The target is an IDEAL domain-containing protein from Bacillaceae.

Target sequence: MLHSYFAVVHPSTLEARYFKNTKVNKLTLHEGDHLHITDQGFYKNGEGWFILTYINEITHVYMSFADIDSYIEKKLLMNAADIEMKASLWQKQIDQALSERNREWFTFVSRKLASLKLANW

Starting nanobody, numbered sequentially along the chain: QVQLQESGGGLVQAGGSLRLSCAASGSTIRFSEMDWDRQAPGKQRELVATIFIIGIRLYADSVKGRFTISRDNAKNTVYLQMNSLKPEDTAVYYCNAQRFLSGGGSLEYWGQGTQVTVSS

Backbone model:
């Protein structure tokens, strides 16, 4: 797979580095943001790989892959197929929580599913 | 202890093909990216191809369309399929793997290299 689509599934914000105008800058990613990570990039000595990434199909930046990779490992960014599978699992838990009338569990699971649906396309 | 071991090098006639392999042993480290570099006599080491853990692949212009990098994450192994080889591809080919760290920097590992010689 040469291209990958990811979404921010973390309920808070994430900071990511990007390269522009000969220097490293920082941007903020929000819950539900979509990233399309392309096969175009460059290596900057002392800074690592920067890969051309589209954010919400509007903005494009050369984003630090070290940051992307770290967030993928921490499951704060999830790819589209994993989001769909996870949403299905959380939907089953909502159904179970409703069946058991567990308000706290229902609230927790509903928030998780809402976060995934915001990220799902 | 992580060790990278290349294999598959050798002598081949121009127009031929070789497949290099690089296996990581002694660890189950999640490598963020794995590379093939090469160094010809009297020249600087140059990046040939890179593959990221998410499957994104990058190539040097001199090998695009002829070389293909791939990885098997279950075996922690990276491959370089080299087709349409030219004498200019003659070099020692090195495997490299890195794990990126959250605070910056990386853990980096190199193999010992494998010789590829392309005769005219």
């Amino acid at each position: 797979m040469l291209h990958s689509y990811f979404a921010v599934v973390h309920p808070s914000t994430l900071e990511a580095r990007y390269f522009k105008n000969t220097k490293v800058n920082k941007l903020t990613l929000h819950e539900g943001d979509h990233l399309h990570i392309t096969d175009q990039g460059f290596y900057k000595n002392g800074e690592g790989w920067f890969i051309l990434t589209y954010i919400n199909e509007i903005t494009h930046v050369y984003m630090s892959f070290a940051d992307i990779d770290s967030y993928i490992e921490k499951k704060l960014l999830m790819n589209a197929a994993d989001i769909e599978m996870k949403a299905s699992l959380w939907q089953k838990q909502i159904d179970q929580a409703l069946s058991e009338r567990n308000r706290e569990w229902f609230t927790f699971v509903s928030r998780k599913l809402a976060s995934l649906k915001l990220a799902n396309w | 202890q992580v060790q990278l071991q290349e294999s598959g090098g050798g002598l081949v006639q121009a127009g031929g093909s070789l497949r290099l392999s690089c296996a990581a042993s002694g660890s189950t480290i999640r490598f963020s990216e794995m590379d093939w570099d090469r160094q010809a006599p009297g020249k600087q080491r140059e990046l040939v191809a890179t593959i990221f853990i998410i499957g994104i692949r990058l190539y040097a212009d001199s090998v695009k369309g002829r070389f293909t990098i791939s990885r098997d994450n279950a075996k922690n192994t990276v491959y370089l399929q080299m087709n349409s080889l030219k004498p200019e591809d003659t070099a020692v080919y090195y495997c490299n793997a890195q794990r990126f760290l959250s605070g910056g920097g990386s853990l980096e590992y190199w193999g010992q290299g494998t010789q590829v010689t392309v005769s005219s």

All structures and binding changes here are computed predictions, not laboratory measurements.

## Variant 1: I54Q and L58M

Both swaps lie in the binder's CDR2, where Ile54 rests on the target's Phe6, Ile37 and Phe65, and Leu58 on its Asp39, Gln40 and Trp49. The pair is predicted to impair binding severely, so the starting design remains the incumbent. No reliable complex emerges. A polar glutamine may suit the hydrophobic patch poorly, although methionine could share the blame.

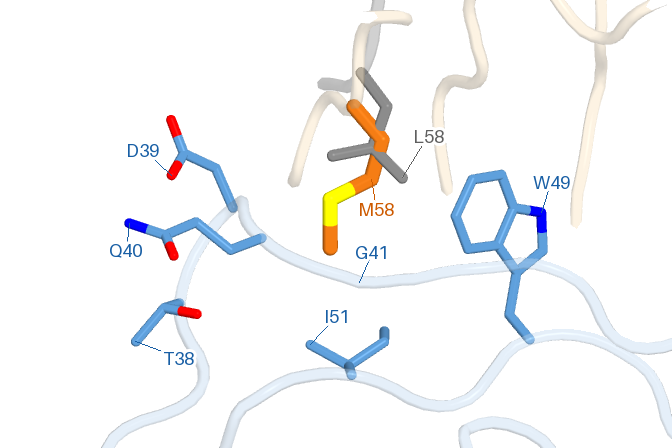
L58M beside target Asp39, Gln40 and Trp49, with the old side chain gray, the new one orange and target residues blue. Dashes in these pictures mark polar contacts in a single prediction; some don't hold up in repeat predictions, and the text doesn't count them.

## Variant 2: I29V and E33Q

In CDR1, Ile29 has no consistent target contact, while Glu33 hydrogen-bonds to target Trp49. These swaps are predicted to weaken binding and are dropped. The binder's placement becomes uncertain, so contacts cannot explain the cost of two conservative changes.

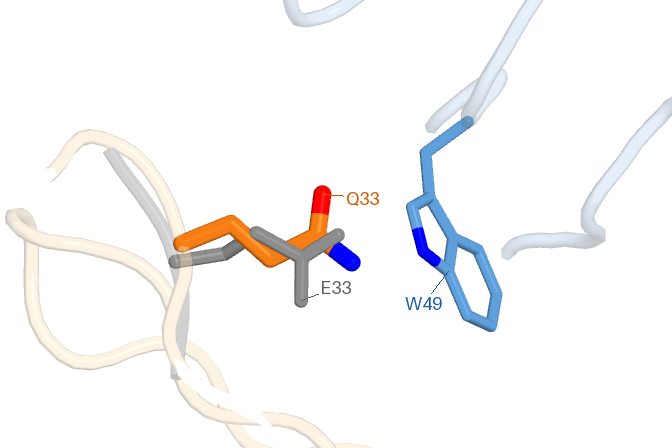
E33Q beside target Trp49.

## Variant 3: F52L and L58F

Two CDR2 positions trade side chains. Phe52 touches target Trp49, Ile51 and Phe65, and Leu58 touches target Asp39, Gln40 and Trp49. The exchange is predicted to improve binding and becomes the incumbent.

Leu52 keeps Phe65, and Phe58 covers target Asp39, Gly41 and Trp49. Elsewhere, binder Phe100 gains target Asp69, while binder Leu47 and Ile56 lose target Trp49 and Thr38, respectively. A flat ring may fit better at 58, against the glycine, than at 52.

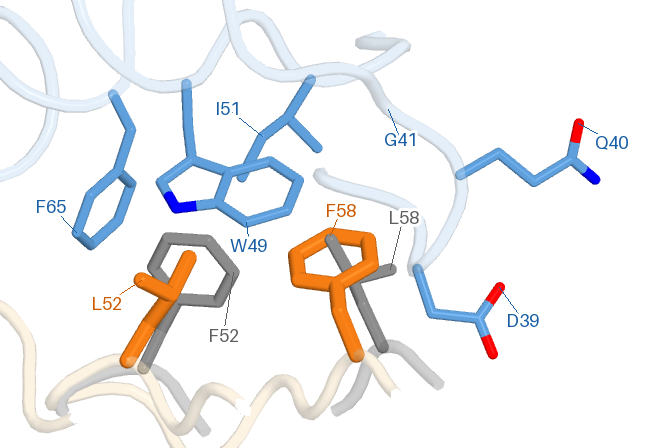
F52L and L58F with target Asp39, Gly41, Trp49 and Phe65.

## Variant 4: R30L and R99K

Arg30 in CDR1 forms salt bridges with target Asp69 and Glu73, and Arg99 in CDR3 also pairs with Glu73. This variant is predicted to be deleterious and is set aside. Lys99 preserves its salt bridge, but Leu30 makes no lasting contact. Removing a positive charge beside an acidic helix is the likelier cause.

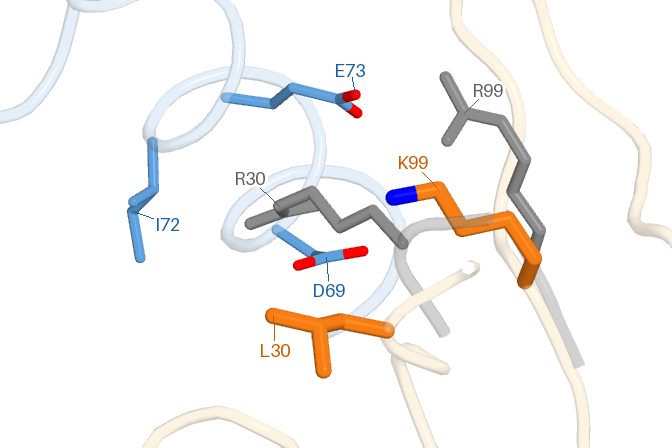
R30L and R99K near target Asp69 and Glu73.

## Variant 5: I53S and R99K

Ile53 in CDR2 only grazes target Phe65 and Asp69, while Arg99 pairs with target Glu73. Together the swaps are predicted to strengthen binding, and both are kept.

Ser53 hydrogen-bonds to Asp69 and Lys99 holds Glu73, although binder Arg30 loses its contacts with that glutamate. The gain plausibly comes from offering a carboxylate a small hydrogen-bond donor in place of a hydrocarbon.

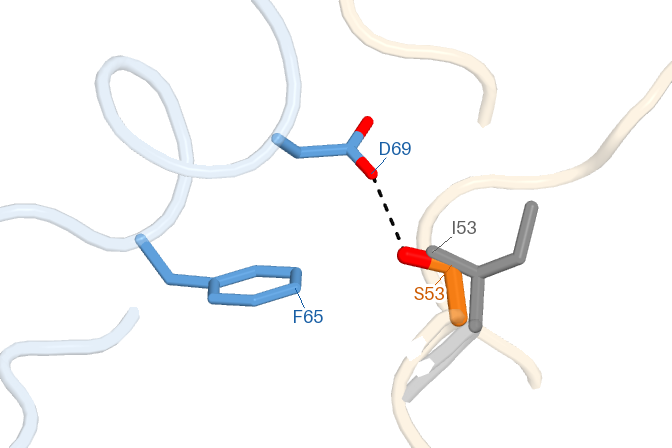
I53S beside target Phe65 and Asp69.

## Variant 6: L52S and I56T

Within CDR2, Leu52 lies against target Phe65 and Ile56 against target Asp39. Introducing hydroxyl side chains is predicted to weaken binding greatly, and the incumbent stands. No dependable binding geometry results, perhaps because too little nonpolar surface remains on the loop.

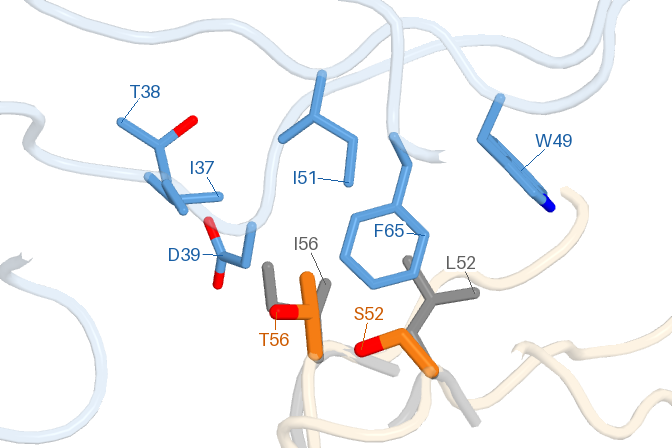
L52S and I56T with target Asp39, Trp49 and Phe65.

## Variant 7: I54W and S102D

Binder Ile54 sits on target Phe6, Ile37 and Phe65, while Ser102 in CDR3 brushes target Ser70 and Lys74. The combination is predicted to be strongly deleterious and is discarded. The binder cannot be placed with confidence. Tryptophan may be too bulky for the patch, though the new charge at 102 could also contribute.

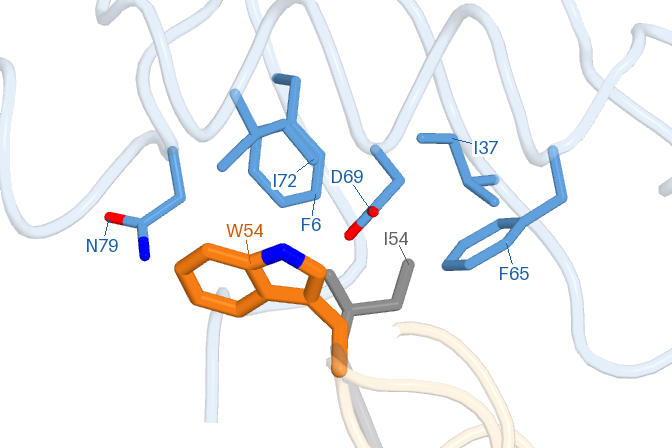
I54W among target Phe6, Ile37 and Phe65.

## Variant 8: I56H and F58N

In the incumbent, Ile56 touches target Asp39, and Phe58 spreads across target Asp39, Gln40, Gly41, Trp49 and Ile51. Replacing both is predicted to impair binding sharply, so neither swap is kept. The modelled complex is unreliable, but a small amide seems unlikely to reproduce the ring's broad packing.

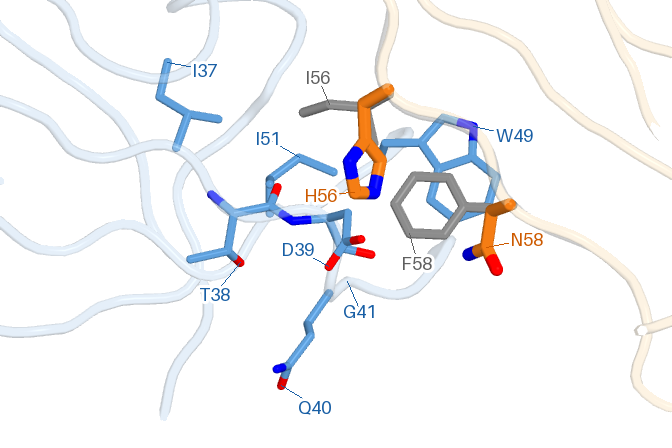
I56H and F58N, overlaid on the earlier design's pose, near target Asp39, Gly41 and Trp49.

## Variant 9: S32Q and S53E

Ser32 in CDR1 and Ser53 in CDR2 each hydrogen-bond to target Asp69. Lengthening them is predicted to weaken binding markedly, and the serines stay. No trustworthy arrangement is found. Glutamate would probably repel Asp69, and either longer side chain might crowd it.

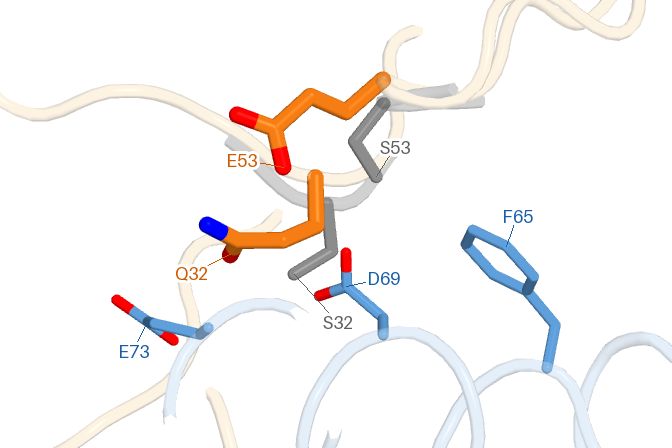
S32Q and S53E, overlaid on the earlier design's pose, near target Phe65, Asp69 and Glu73.

## Variant 10: S53A and I54G

These swaps trim two CDR2 neighbors: Ser53, bonded to target Asp69, and Ile54, packed against target Phe6, Ile37 and Phe65. The trimming is predicted to be highly deleterious and is not adopted. Ala53 merely skims Phe65 and Asp69, and Gly54 has no persistent contact. Losing a hydrogen bond and a hydrophobic anchor together likely explains the result.

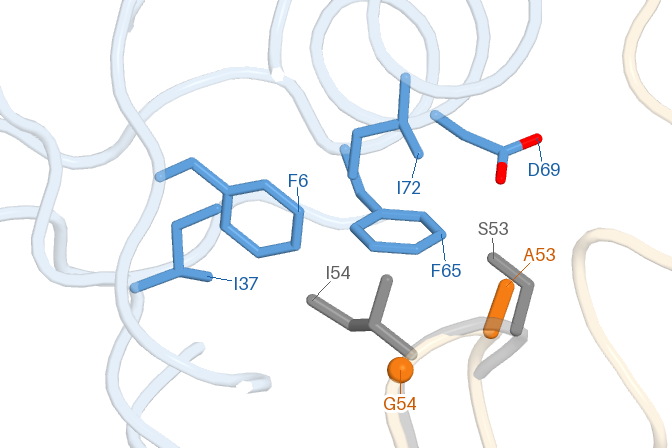
S53A and I54G with target Phe6, Ile37, Phe65 and Asp69.

## Variant 11: K99R

Binder Lys99, salt-bridged to target Glu73, reverts to arginine. The swap is predicted to be neutral, and the incumbent keeps lysine. Arginine makes the same bridge, so either cation appears adequate. This points to R30L as the cause of the loss in variant 4, and to I53S as the source of the gain in variant 5.

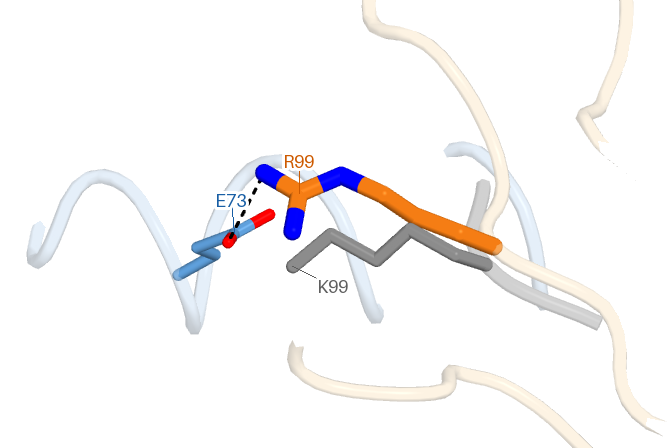
K99R beside target Glu73.

## Variant 12: L52F and S53I

Binder Leu52 touches target Phe65, and Ser53 bonds to target Asp69. Restoring the starting residues is predicted to impair binding greatly, so the incumbent holds.

Phe52 regains target Trp49 and Ile51, and binder Arg30 recovers target Glu73. However, Ile53 cannot make the hydrogen bond, and binder Phe58 loses Ile51. The missing bond may outweigh the recovered contacts, and the two rings may compete for space.

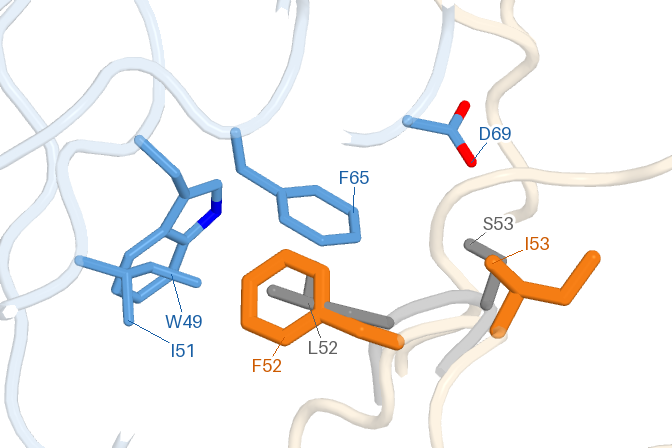
L52F and S53I with target Trp49, Ile51, Phe65 and Asp69.

## Variant 13: E33Q

Glu33 in CDR1, hydrogen-bonded to target Trp49, now changes alone. The swap is predicted to be beneficial and joins the incumbent. Gln33 makes only glancing contact with Trp49, so the contacts do not explain the gain. Shedding a negative charge near an acidic target surface may help. The loss in variant 2 may therefore reflect I29V or the earlier background.

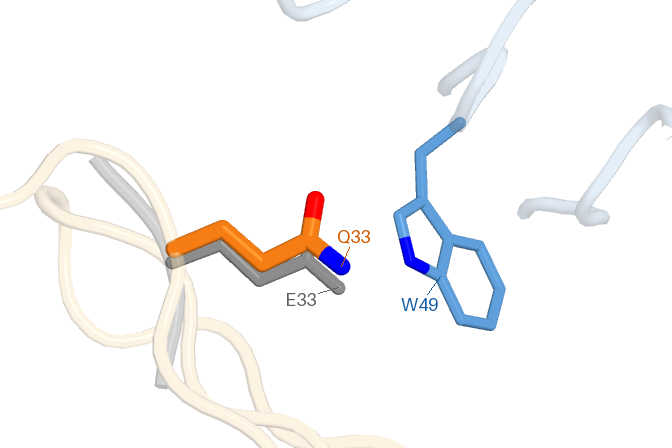
E33Q next to target Trp49.

## Variant 14: T50I and F100R

Thr50 in CDR2 rests on target Trp49, and Phe100 in CDR3 on target Phe65 and Ala66. This pair is predicted to weaken binding severely and is rejected.

Ile50 still meets Trp49, but Arg100 only skirts target Gly46, Glu47, Gly48 and Ala66. Binder Ser32, Leu52 and Phe58 also lose target Asp69, Trp49 and Ile51, respectively. Removing the ring probably unsettles the wider interface, though T50I may play a part.

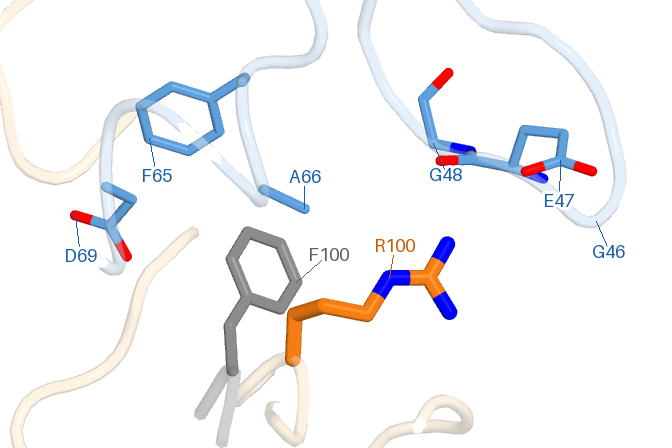
F100R near target Glu47, Phe65 and Ala66.

## Variant 15: T50N and L52Y

Binder Thr50 and Leu52 both touch target Trp49 in the incumbent, and Leu52 also reaches target Phe65. The swaps are predicted to be very deleterious, leaving the incumbent unchanged. The binder finds no well-defined position. Added polarity and bulk may disrupt the fit against these aromatic residues.

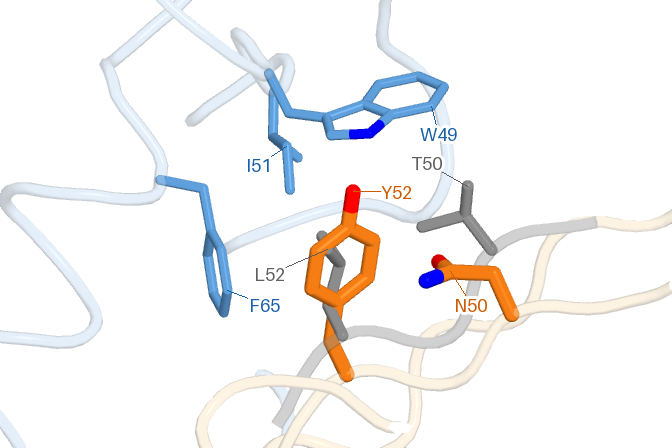
T50N and L52Y with target Trp49, Ile51 and Phe65.

## Variant 16: Q98K and S102L

In CDR3, Gln98 has no regular target contact, and Ser102 lightly touches target Ser70 and Lys74. The variant is predicted to improve binding and takes over as incumbent.

Leu102 packs against target Ser70, Tyr71 and Lys74, while Lys98 remains unengaged. Binder Ser32 adds packing with target Asp69, and Leu52 loses target Trp49. Leucine probably extends the nonpolar interface along the helix, although an effect of the added charge cannot be excluded.

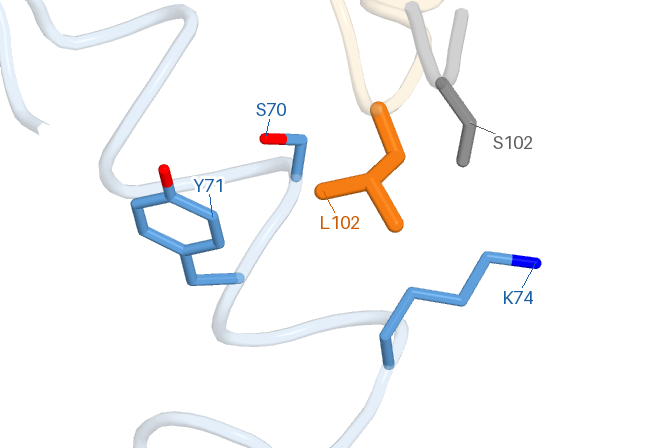
S102L beside target Ser70, Tyr71 and Lys74.

## Variant 17: S32N and S53E

Binder Ser32 and Ser53 both hydrogen-bond to target Asp69, and Ser32 also packs against it. Changing them is predicted to impair binding heavily, and the incumbent is retained. No credible complex forms. As in variant 9, repulsion between Glu53 and Asp69 is a plausible cause, but neither variant separates it from the swap at 32.

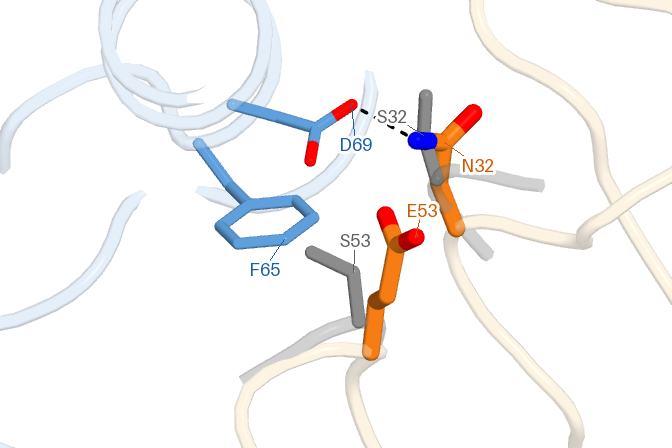
S32N and S53E near target Phe65 and Asp69.

## The resulting design

Variant 16 is the best overall and is predicted to bind far better than the starting nanobody. It carries E33Q, F52L, I53S, L58F, Q98K, R99K and S102L.

Final sequence: QVQLQESGGGLVQAGGSLRLSCAASGSTIRFSQMDWDRQAPGKQRELVATILSIGIRFYADSVKGRFTISRDNAKNTVYLQMNSLKPEDTAVYYCNAKKFLLGGGSLEYWGQGTQVTVSS

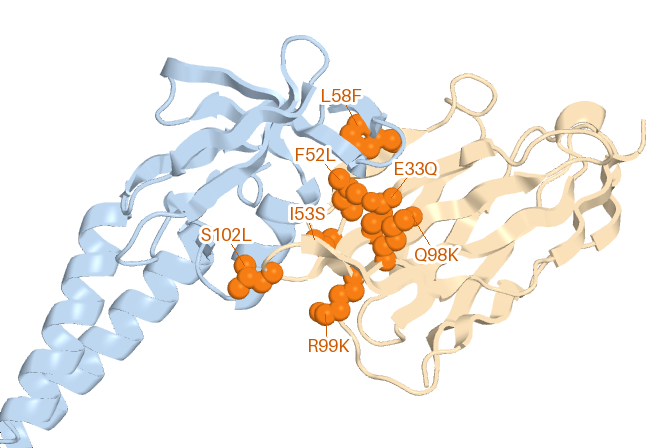
The final complex, with the target pale blue, the binder pale orange and side chains that differ from the start as orange spheres.

The predictions favor a hydrophobic CDR2 with carefully matched sizes. Leu52 and Ile54 cover the target's Ile37, Ile51 and Phe65, Thr50 and Ile56 meet its Trp49 and Asp39, and an aromatic ring at 58 spans the surface around its Gly41 and Trp49. In CDR3, Phe100 and Leu102 extend the nonpolar packing along the target helix from Phe65 to Lys74.

For that helix's acidic residues, the favored partners are small hydrogen-bond donors and cations: binder Ser32, Ser53 and Arg30 around Asp69, and either lysine or arginine at 99 opposite Glu73. In the later background, neutral glutamine is preferred to glutamate at binder position 33.

The predictions disfavor acidic or longer side chains facing target Asp69, loss of the binder's charge at 30, polar replacements at 52, 54, 56, 58 and 100, and large size changes at 54. These cautions come from paired swaps, so they are firmer for the combinations than for any single position.